Antibody variants against a Pseudomonas toxin 44 domain protein

The target was a bacterial toxin 44 domain-containing protein from Pseudomonas, and the sequence used may cover just one domain of it. The site consisted of a helical surface rich in aromatic residues and a neighbouring loop bearing tryptophan and phenylalanine side chains.

Target sequence: MPVPKNPPGVSVESNMREAQSKKNFFSKGGTSFLFSWFYTKVRNRGAWDYKQQGGDYEAFGNLNYGACGTAAGISAEVLLRGAGWAQVRAGTGKPEYGSWWFNAPYGDDPRDQQWIKKGIEYAKFLGY

Starting antibody Fv: VH: QVQLVQSGAEVKKPGSSVKVSCKASGYTFTSYLIHWVRQAPGQGLEWIGVIDPKGGETAYNQKFKGRATITADKSTSTAYMELSSLRSEDTAVYYCARLDDPPFDFDDLIDVWGQGTLVTVSS VL: QIQLTQSPSSLSASVGDRVTITCSASSSVDFLYWYQQKPGKAPKAWIYKASILASGVPSRFSGSGSGTDYTLTISSLQPEDFATYYCQQYQGTTITFGGGTKVEIK

Backbone model:
């Protein structure tokens, strides 16, 4: 499967290192702060919302979310459900996508879930 | 104002069924999950199950092995929990609750509980 | 299925005491919650996601922990804090509660 197009000057590996350093910074009793920080990066119009730089970067954005979430120590289940919840909250979900609480694709577009899973796997392969 | 209002107390015989209602108001019923939790006298909290009212998806505590049935009526904004084959140990206060905690939502985290429904099972 | 073990099951303390309650999970959880319940009333969410105080909860309360081990701390116990406290987690589509810790007047 081809590597998704990344924006100029952006590296998923550099973003993963940033996420890992935030994990270490918030490690003692700071889980909610870590999750809040991560959300501010990946939310609509956040610094890691790469779709805003061009539609061709949507796949990279999903990959980056999965990889950096994993590097931050967030479980795969939380990442996948969180993406589904965000899709439903944005009003862009479809009935066939289901409910964020229950089963895959958690209310999210299955194509986005596929890229998120690849990002998670990539980070785990690198030892995160 | 967000509210969950439950049906009144019930006295039941062993082997019968009970259906407790939970009427929601003050918010979009289909946007939030409804959980059911019970508490026997002098005991802790026990989760029964959950429904997403939008599509009717449910999940249950294994302990209730198909004795519990949770449903929702979108037209009346009302959730229901039916417990069949009642035993004396099912005597408890039954709560419905909106336990609102999506993974990444940090805005206005608010739980809402119904007033509770006492179900007494005695011969 | 994850079990939550609260310790102690009850405690007696005086106004002004520092109180610590623990909740241990049988395996790692992503989110841990605390509820306060007074007799005859529904529980109230007290602490979300291990450390976020619910609206109206006094700053003398704090929560911490990750993985399997979590604590609720009251830095200076007040008369209105005498209640039963429950931890709660969810995993997949199901929820479990701890057995509760009753905080009583010494």

All structures and outcomes here were computed, so they are plausible predictions that no measurement has verified. Residues are numbered sequentially along each chain, without an antibody numbering scheme.

In the starting design, CDR-H3 lay against the target's helices, while CDR-H1, CDR-H2 and CDR-L3 gathered around its loop residues W101 and F102. Each mutant was made from, and compared with, the best design up to that point, called the parent.

Heavy-chain D52P in CDR-H2, combined with heavy-chain F106L in CDR-H3, was predicted to be strongly deleterious. D52 had hydrogen-bonded to target S99 and touched F102, while F106 had rested on target F35 and S36. The mutant could not be placed reliably on the target. Proline cannot reproduce the aspartate's hydrogen bond and may also have distorted the loop, but the effects of the two edits were not separated.

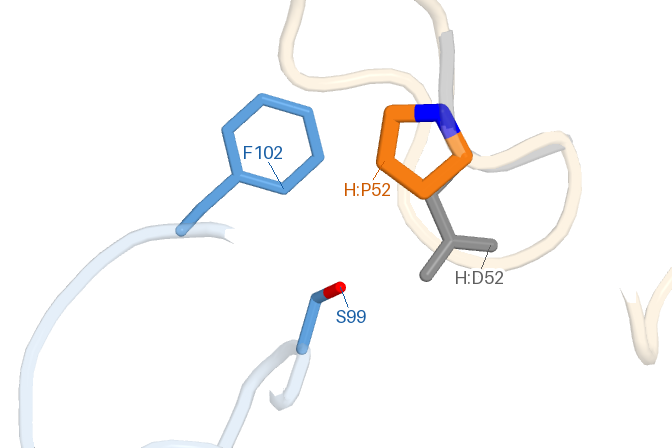
Heavy-chain D52P overlaid on the parent's pose near target S99 and F102, with the old side chain gray, the new one orange and target residues blue. Here and below, any dashes link polar atoms that lie close in one sampled model; some don't hold up in repeat predictions, and the text doesn't count them.

Heavy-chain F104N in CDR-H3 and light-chain T93L in CDR-L3 were together predicted to destabilize the complex severely. F104 had been nestled among target F35, F38, Y39, Y65, I74 and G82. T93 had touched target W101 and F102, with a backbone hydrogen bond to W101. No dependable pose emerged. A small polar amide would probably fill that aromatic pocket poorly, though the bulkier leucine could have contributed too.

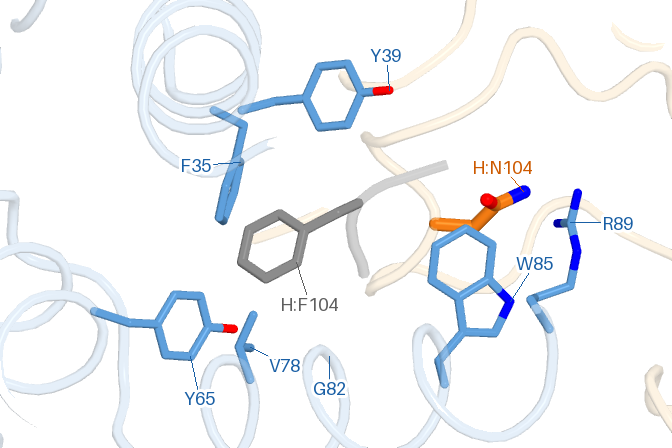
Heavy-chain F104N among target F35, Y39, Y65, V78, G82, W85 and R89.

On its own, heavy-chain F106P was predicted to be neutral, and the parent was kept. Proline touched target Y39 in place of F35 and S36. Other CDR-H3 residues lost contact with target W100 and G82, while light-chain K49 reached target F35 and the light-chain G92 backbone bonded to target R81. These gains and losses may have cancelled out.

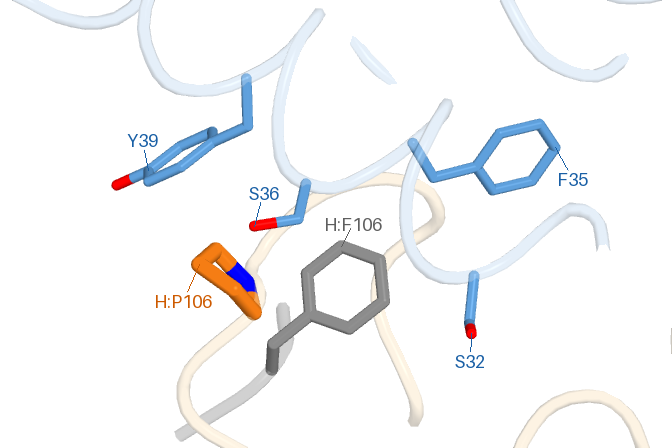
Heavy-chain F106P beside target S32, F35, S36 and Y39.

The prediction for light-chain Y90I, in CDR-L3, was also neutral, so it was not adopted. Isoleucine leaned on target W101 as tyrosine had, suggesting that this contact did not require an aromatic ring.

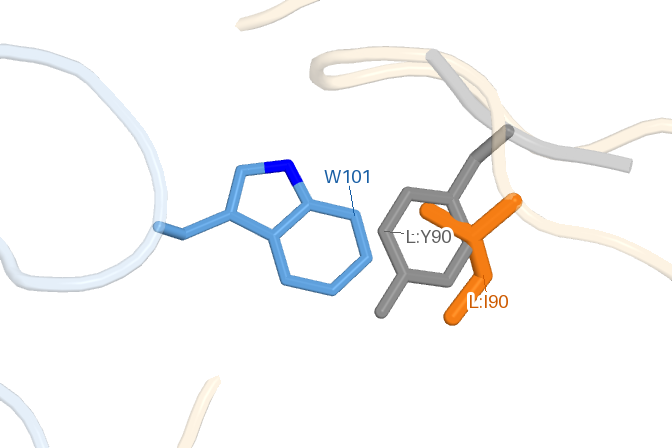
Light-chain Y90I next to target W101.

Heavy-chain V50F, in CDR-H2, was predicted to be highly deleterious. Valine had sat against target F102, and with phenylalanine there was no trustworthy model of the complex. Both side chains are hydrophobic, so the likely problem was size: the ring may have taken up space needed by the target's loop.

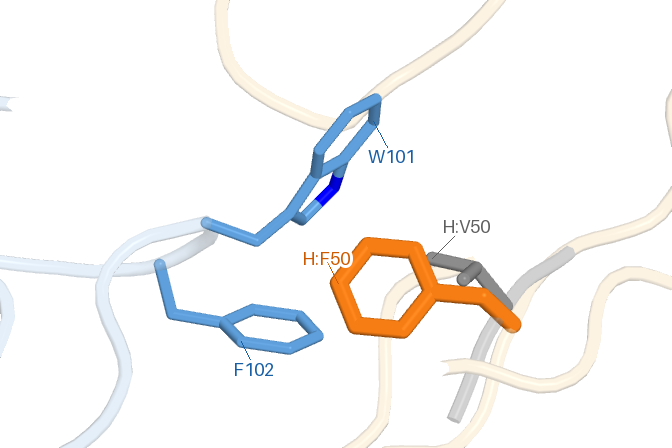
Heavy-chain V50F overlaid on the parent's pose, with target W101 and F102.

Light-chain Y90N was predicted to stabilize the complex, and this mutant became the parent. Asparagine touched target W101, just as tyrosine and isoleucine had, so the contacts alone did not explain the gain. A compact, neutral amide may simply have suited the space between CDR-L3 and the tryptophan better.

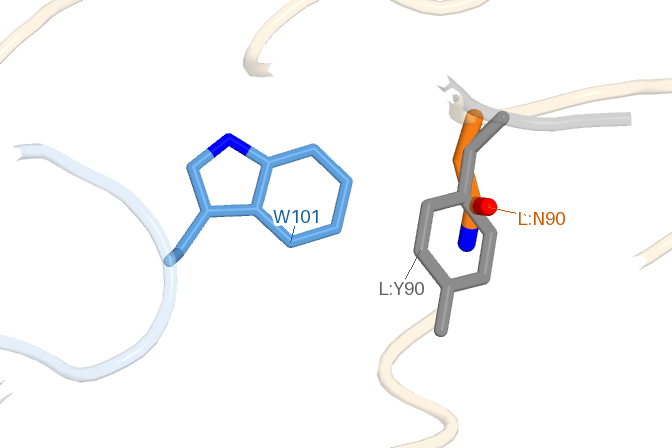
Light-chain Y90N next to target W101.

A large destabilization was predicted for heavy-chain F104R. In the parent, the phenylalanine occupied the pocket between the target's helices, where it now also touched V78. The arginine mutant had no reliable pose. Burying a charge among aromatic and aliphatic side chains is costly, which probably outweighed anything arginine's length could offer.

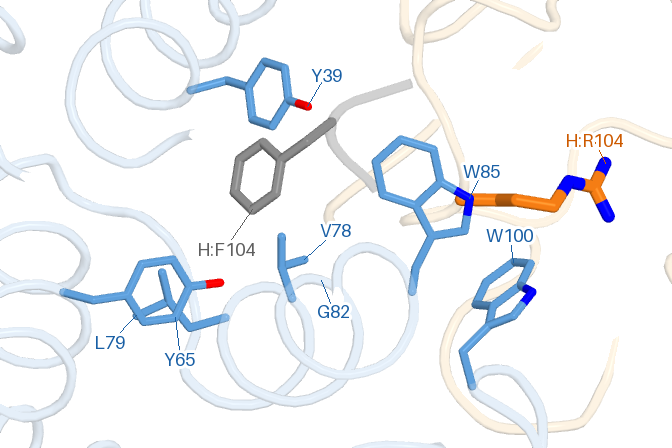
Heavy-chain F104R overlaid on the parent's pose, with target Y39, Y65, V78, L79, G82, W85 and W100.

Light-chain N90E was predicted to be deleterious, so asparagine stayed. Glutamate still touched target W101, but the hydrogen bonds from light-chain D30 to target S75 and from the light-chain G92 backbone to target E77 disappeared. G92 bonded to target R81 instead, and heavy-chain Y32 and L33 reached target R89 and W100, respectively. A negative charge beside the tryptophan may have shifted the light-chain loops at a cost these new contacts did not repay.

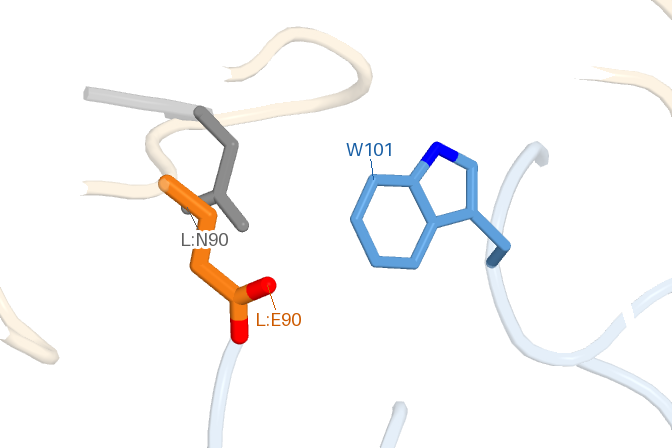
Light-chain N90E next to target W101.

Pairing heavy-chain F104W with light-chain T93G was predicted to be beneficial, and both edits were carried forward. Tryptophan stayed in the helical pocket, extended to target W85 and formed a hydrogen bond with target Y65. An indole offers a broader hydrophobic face and an NH donor, a plausible match for a pocket lined partly by tyrosine. Glycine gave up threonine's packing against target W101 and F102 but kept the backbone hydrogen bond to W101. Since the edits came together, neither could be credited alone.

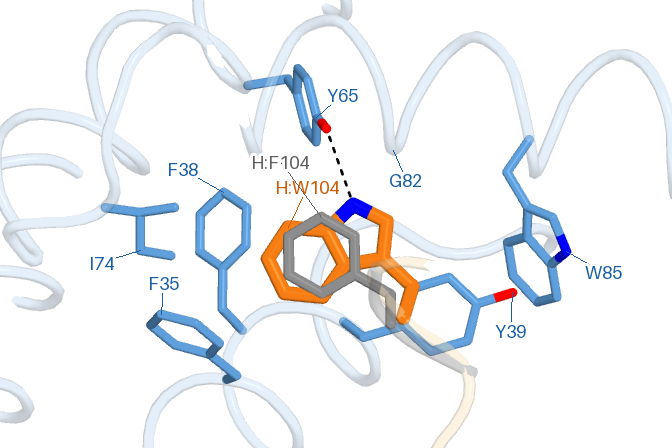
Heavy-chain F104W among target F35, F38, Y39, Y65, I74, G82 and W85.

Heavy-chain P102G, in CDR-H3, was predicted to stabilize the complex further, giving a new parent. Proline had pressed against target W85 and W100, which glycine only grazed. Elsewhere, heavy-chain Y32, L33 and D52 gained packing against target R89, W100 and S99, respectively. Removing the rigid ring may have let the neighbouring loops settle closer, so that less contact at one position allowed a better overall fit.

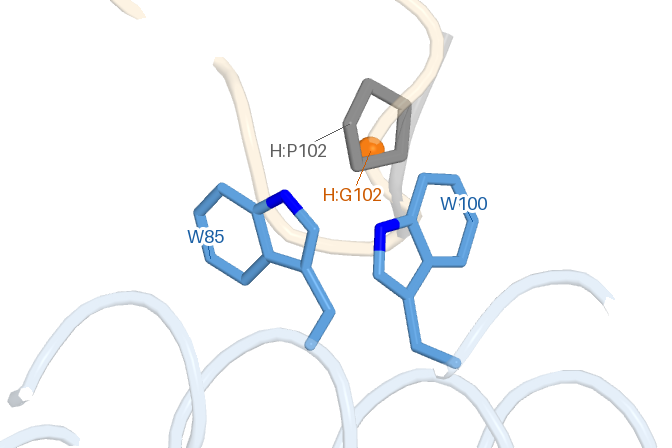
Heavy-chain P102G beside target W85 and W100.

The mutant carrying heavy-chain Y32D in CDR-H1 and heavy-chain D105W in CDR-H3 was predicted to be strongly deleterious. Tyrosine had lain against target R89, whereas aspartate found no lasting partner despite its complementary charge. At position 105, tryptophan met target F35 and Y39 instead of W85. Heavy-chain W104 lost its hydrogen bond to target Y65, and heavy-chain F106 and D52 lost their packing against target F35 and S99. The added indole may have displaced its neighbours, though the missing tyrosine could also have mattered.

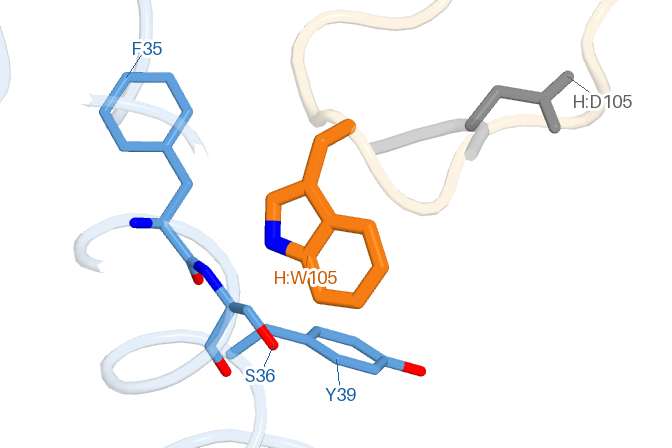
Heavy-chain D105W near target F35, S36 and Y39, with the parent overlaid on the mutant's pose.

Heavy-chain G102F was predicted to destabilize the complex greatly. Phenylalanine restored the packing against target W85 and W100 that glycine had largely given up, but heavy-chain Y32 came away from target R89 and heavy-chain F106 from target Y39. With glycine preferred over both proline and phenylalanine, the simplest reading was that bulk here hindered the fit elsewhere.

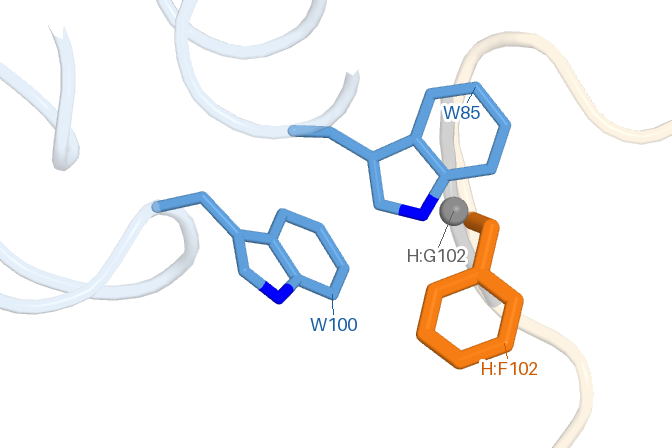
Heavy-chain G102F beside target W85 and W100.

For heavy-chain D105Y, the predicted effect was deleterious. Tyrosine touched target W85 as aspartate had, but heavy-chain W104 exchanged its hydrogen bond to target Y65 for one to the backbone of target G82, and heavy-chain P103 lost target R81. Both mutants with an aromatic residue at 105 thus lacked the Y65 bond, suggesting that a large neighbour disturbed the seating of W104.

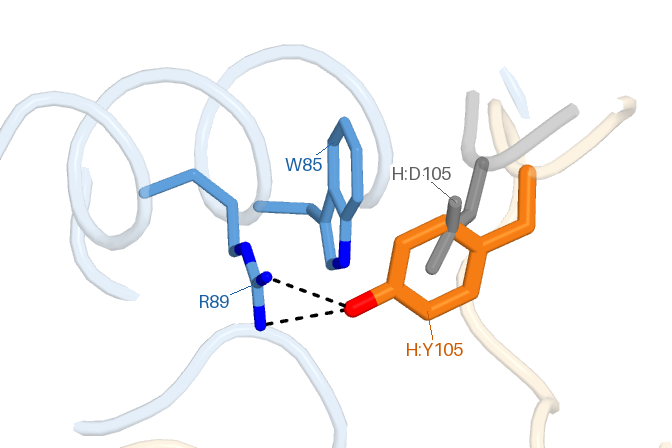
Heavy-chain D105Y beside target W85 and R89.

Heavy-chain P103I and F106P, both in CDR-H3, were jointly predicted to destabilize the complex. Isoleucine kept proline's contacts with target R81, G82 and W85 but lost W100. Position 106, previously against target F35, S36 and Y39, no longer made consistent contact. Heavy-chain D101 gained packing and a backbone hydrogen bond with target W100, and heavy-chain W104 bonded to the target G82 backbone, but heavy-chain Y32, L33 and V50 parted from target R89, W100 and W101, respectively. The earlier neutral result for F106P cast suspicion on P103I, although the parent had changed since then.

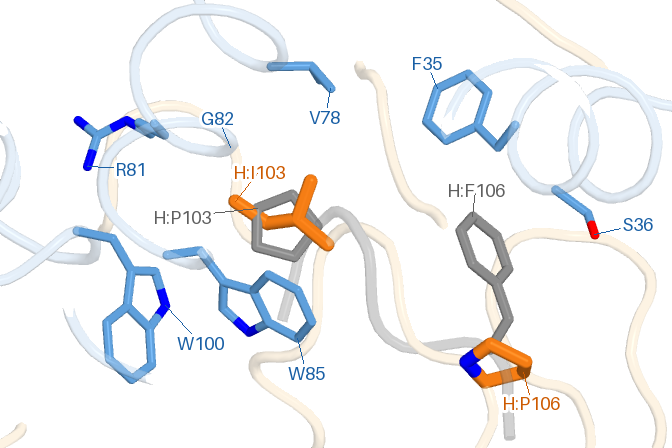
Heavy-chain P103I and F106P with target F35, S36, V78, R81, G82, W85 and W100.

Light-chain G93E was predicted to be deleterious, and glycine was retained. Glutamate preserved the backbone hydrogen bond to target W101 and added packing against W101 and F102, so the contacts did not account for the decline. Partly shielding a carboxylate from water against aromatic rings, or losing glycine's backbone freedom, might have been responsible.

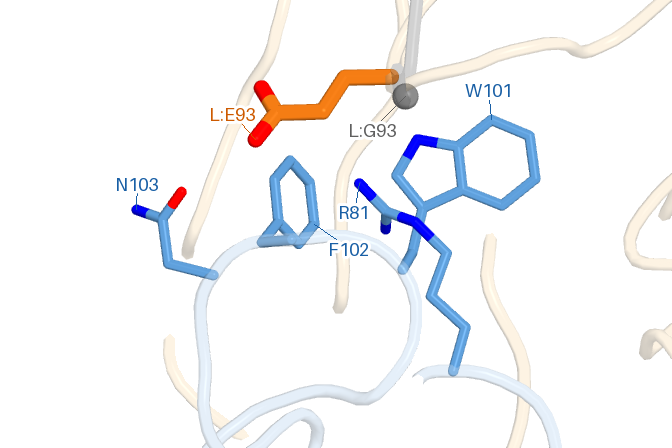
Light-chain G93E near target R81, W101, F102 and N103.

Heavy-chain T58Y with A59M, both in CDR-H2, was predicted to be neutral, leaving the parent in place. Position 58 only brushed target F102 with either side chain, and methionine rested on F102 as alanine had. Heavy-chain E57 gained a hydrogen bond to the backbone of target S99, with no evident net benefit. This part of the interface appeared to tolerate larger residues without rewarding them.

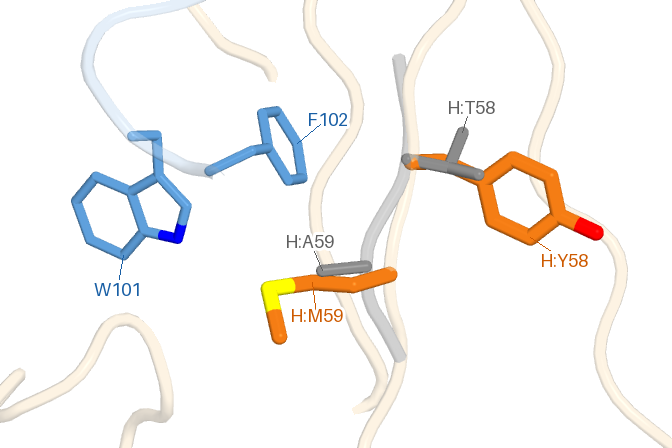
Heavy-chain T58Y and A59M near target W101 and F102.

The best design overall carried heavy-chain P102G and F104W with light-chain Y90N and T93G. Its interface was modelled with confidence, and the edits together were predicted to be strongly beneficial relative to the start.

Final antibody Fv: VH: QVQLVQSGAEVKKPGSSVKVSCKASGYTFTSYLIHWVRQAPGQGLEWIGVIDPKGGETAYNQKFKGRATITADKSTSTAYMELSSLRSEDTAVYYCARLDDGPWDFDDLIDVWGQGTLVTVSS VL: QIQLTQSPSSLSASVGDRVTITCSASSSVDFLYWYQQKPGKAPKAWIYKASILASGVPSRFSGSGSGTDYTLTISSLQPEDFATYYCQQNQGGTITFGGGTKVEIK

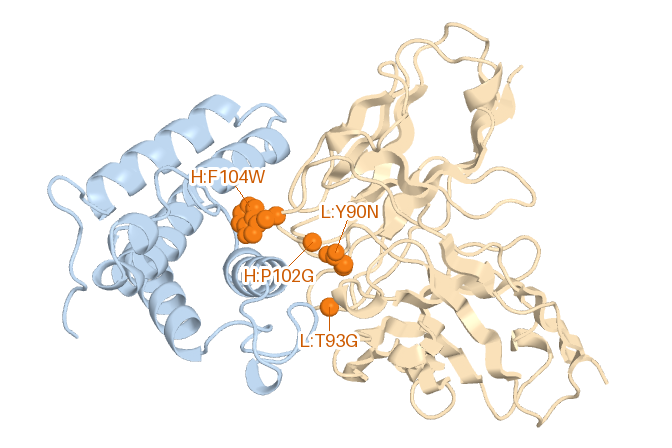
The whole final complex, with the target pale blue, the antibody pale orange and the side chains that differ from the start as orange spheres.

For this target, the predictions favored a large aromatic residue at heavy-chain 104, filling the pocket formed by target F35, F38, Y39, Y65, I74, V78, G82 and W85. The best design had tryptophan there, hydrogen-bonded to Y65, with compact heavy-chain neighbours: glycine at 102, proline at 103 and aspartate at 105. Heavy-chain F106 and light-chain F31 covered more of the helical surface, and heavy-chain Y32 lay against target R89.

The other main anchor was the target's W101 and F102 loop, enclosed by residues including heavy-chain L33, H35, V50 and D52. Here the predictions favored a small hydrophobic residue at heavy-chain 50, a compact neutral amide at light-chain 90 and glycine at light-chain 93, whose backbone supplied the hydrogen bond. Further modelled hydrogen bonds joined heavy-chain D52 to target S99, light-chain D30 to target S75, light-chain S51 to target S32, and light-chain Q91 and G92 to target E77.

The predictions argued against arginine, and probably small polar residues, at heavy-chain 104, against glutamate at light-chain 90 or 93, and against aromatic bulk at heavy-chain 50, 102 or 105. Although the site was rich in aromatic residues, they favored a large ring in the pocket and small side chains at the positions that appeared to govern how closely the antibody could settle.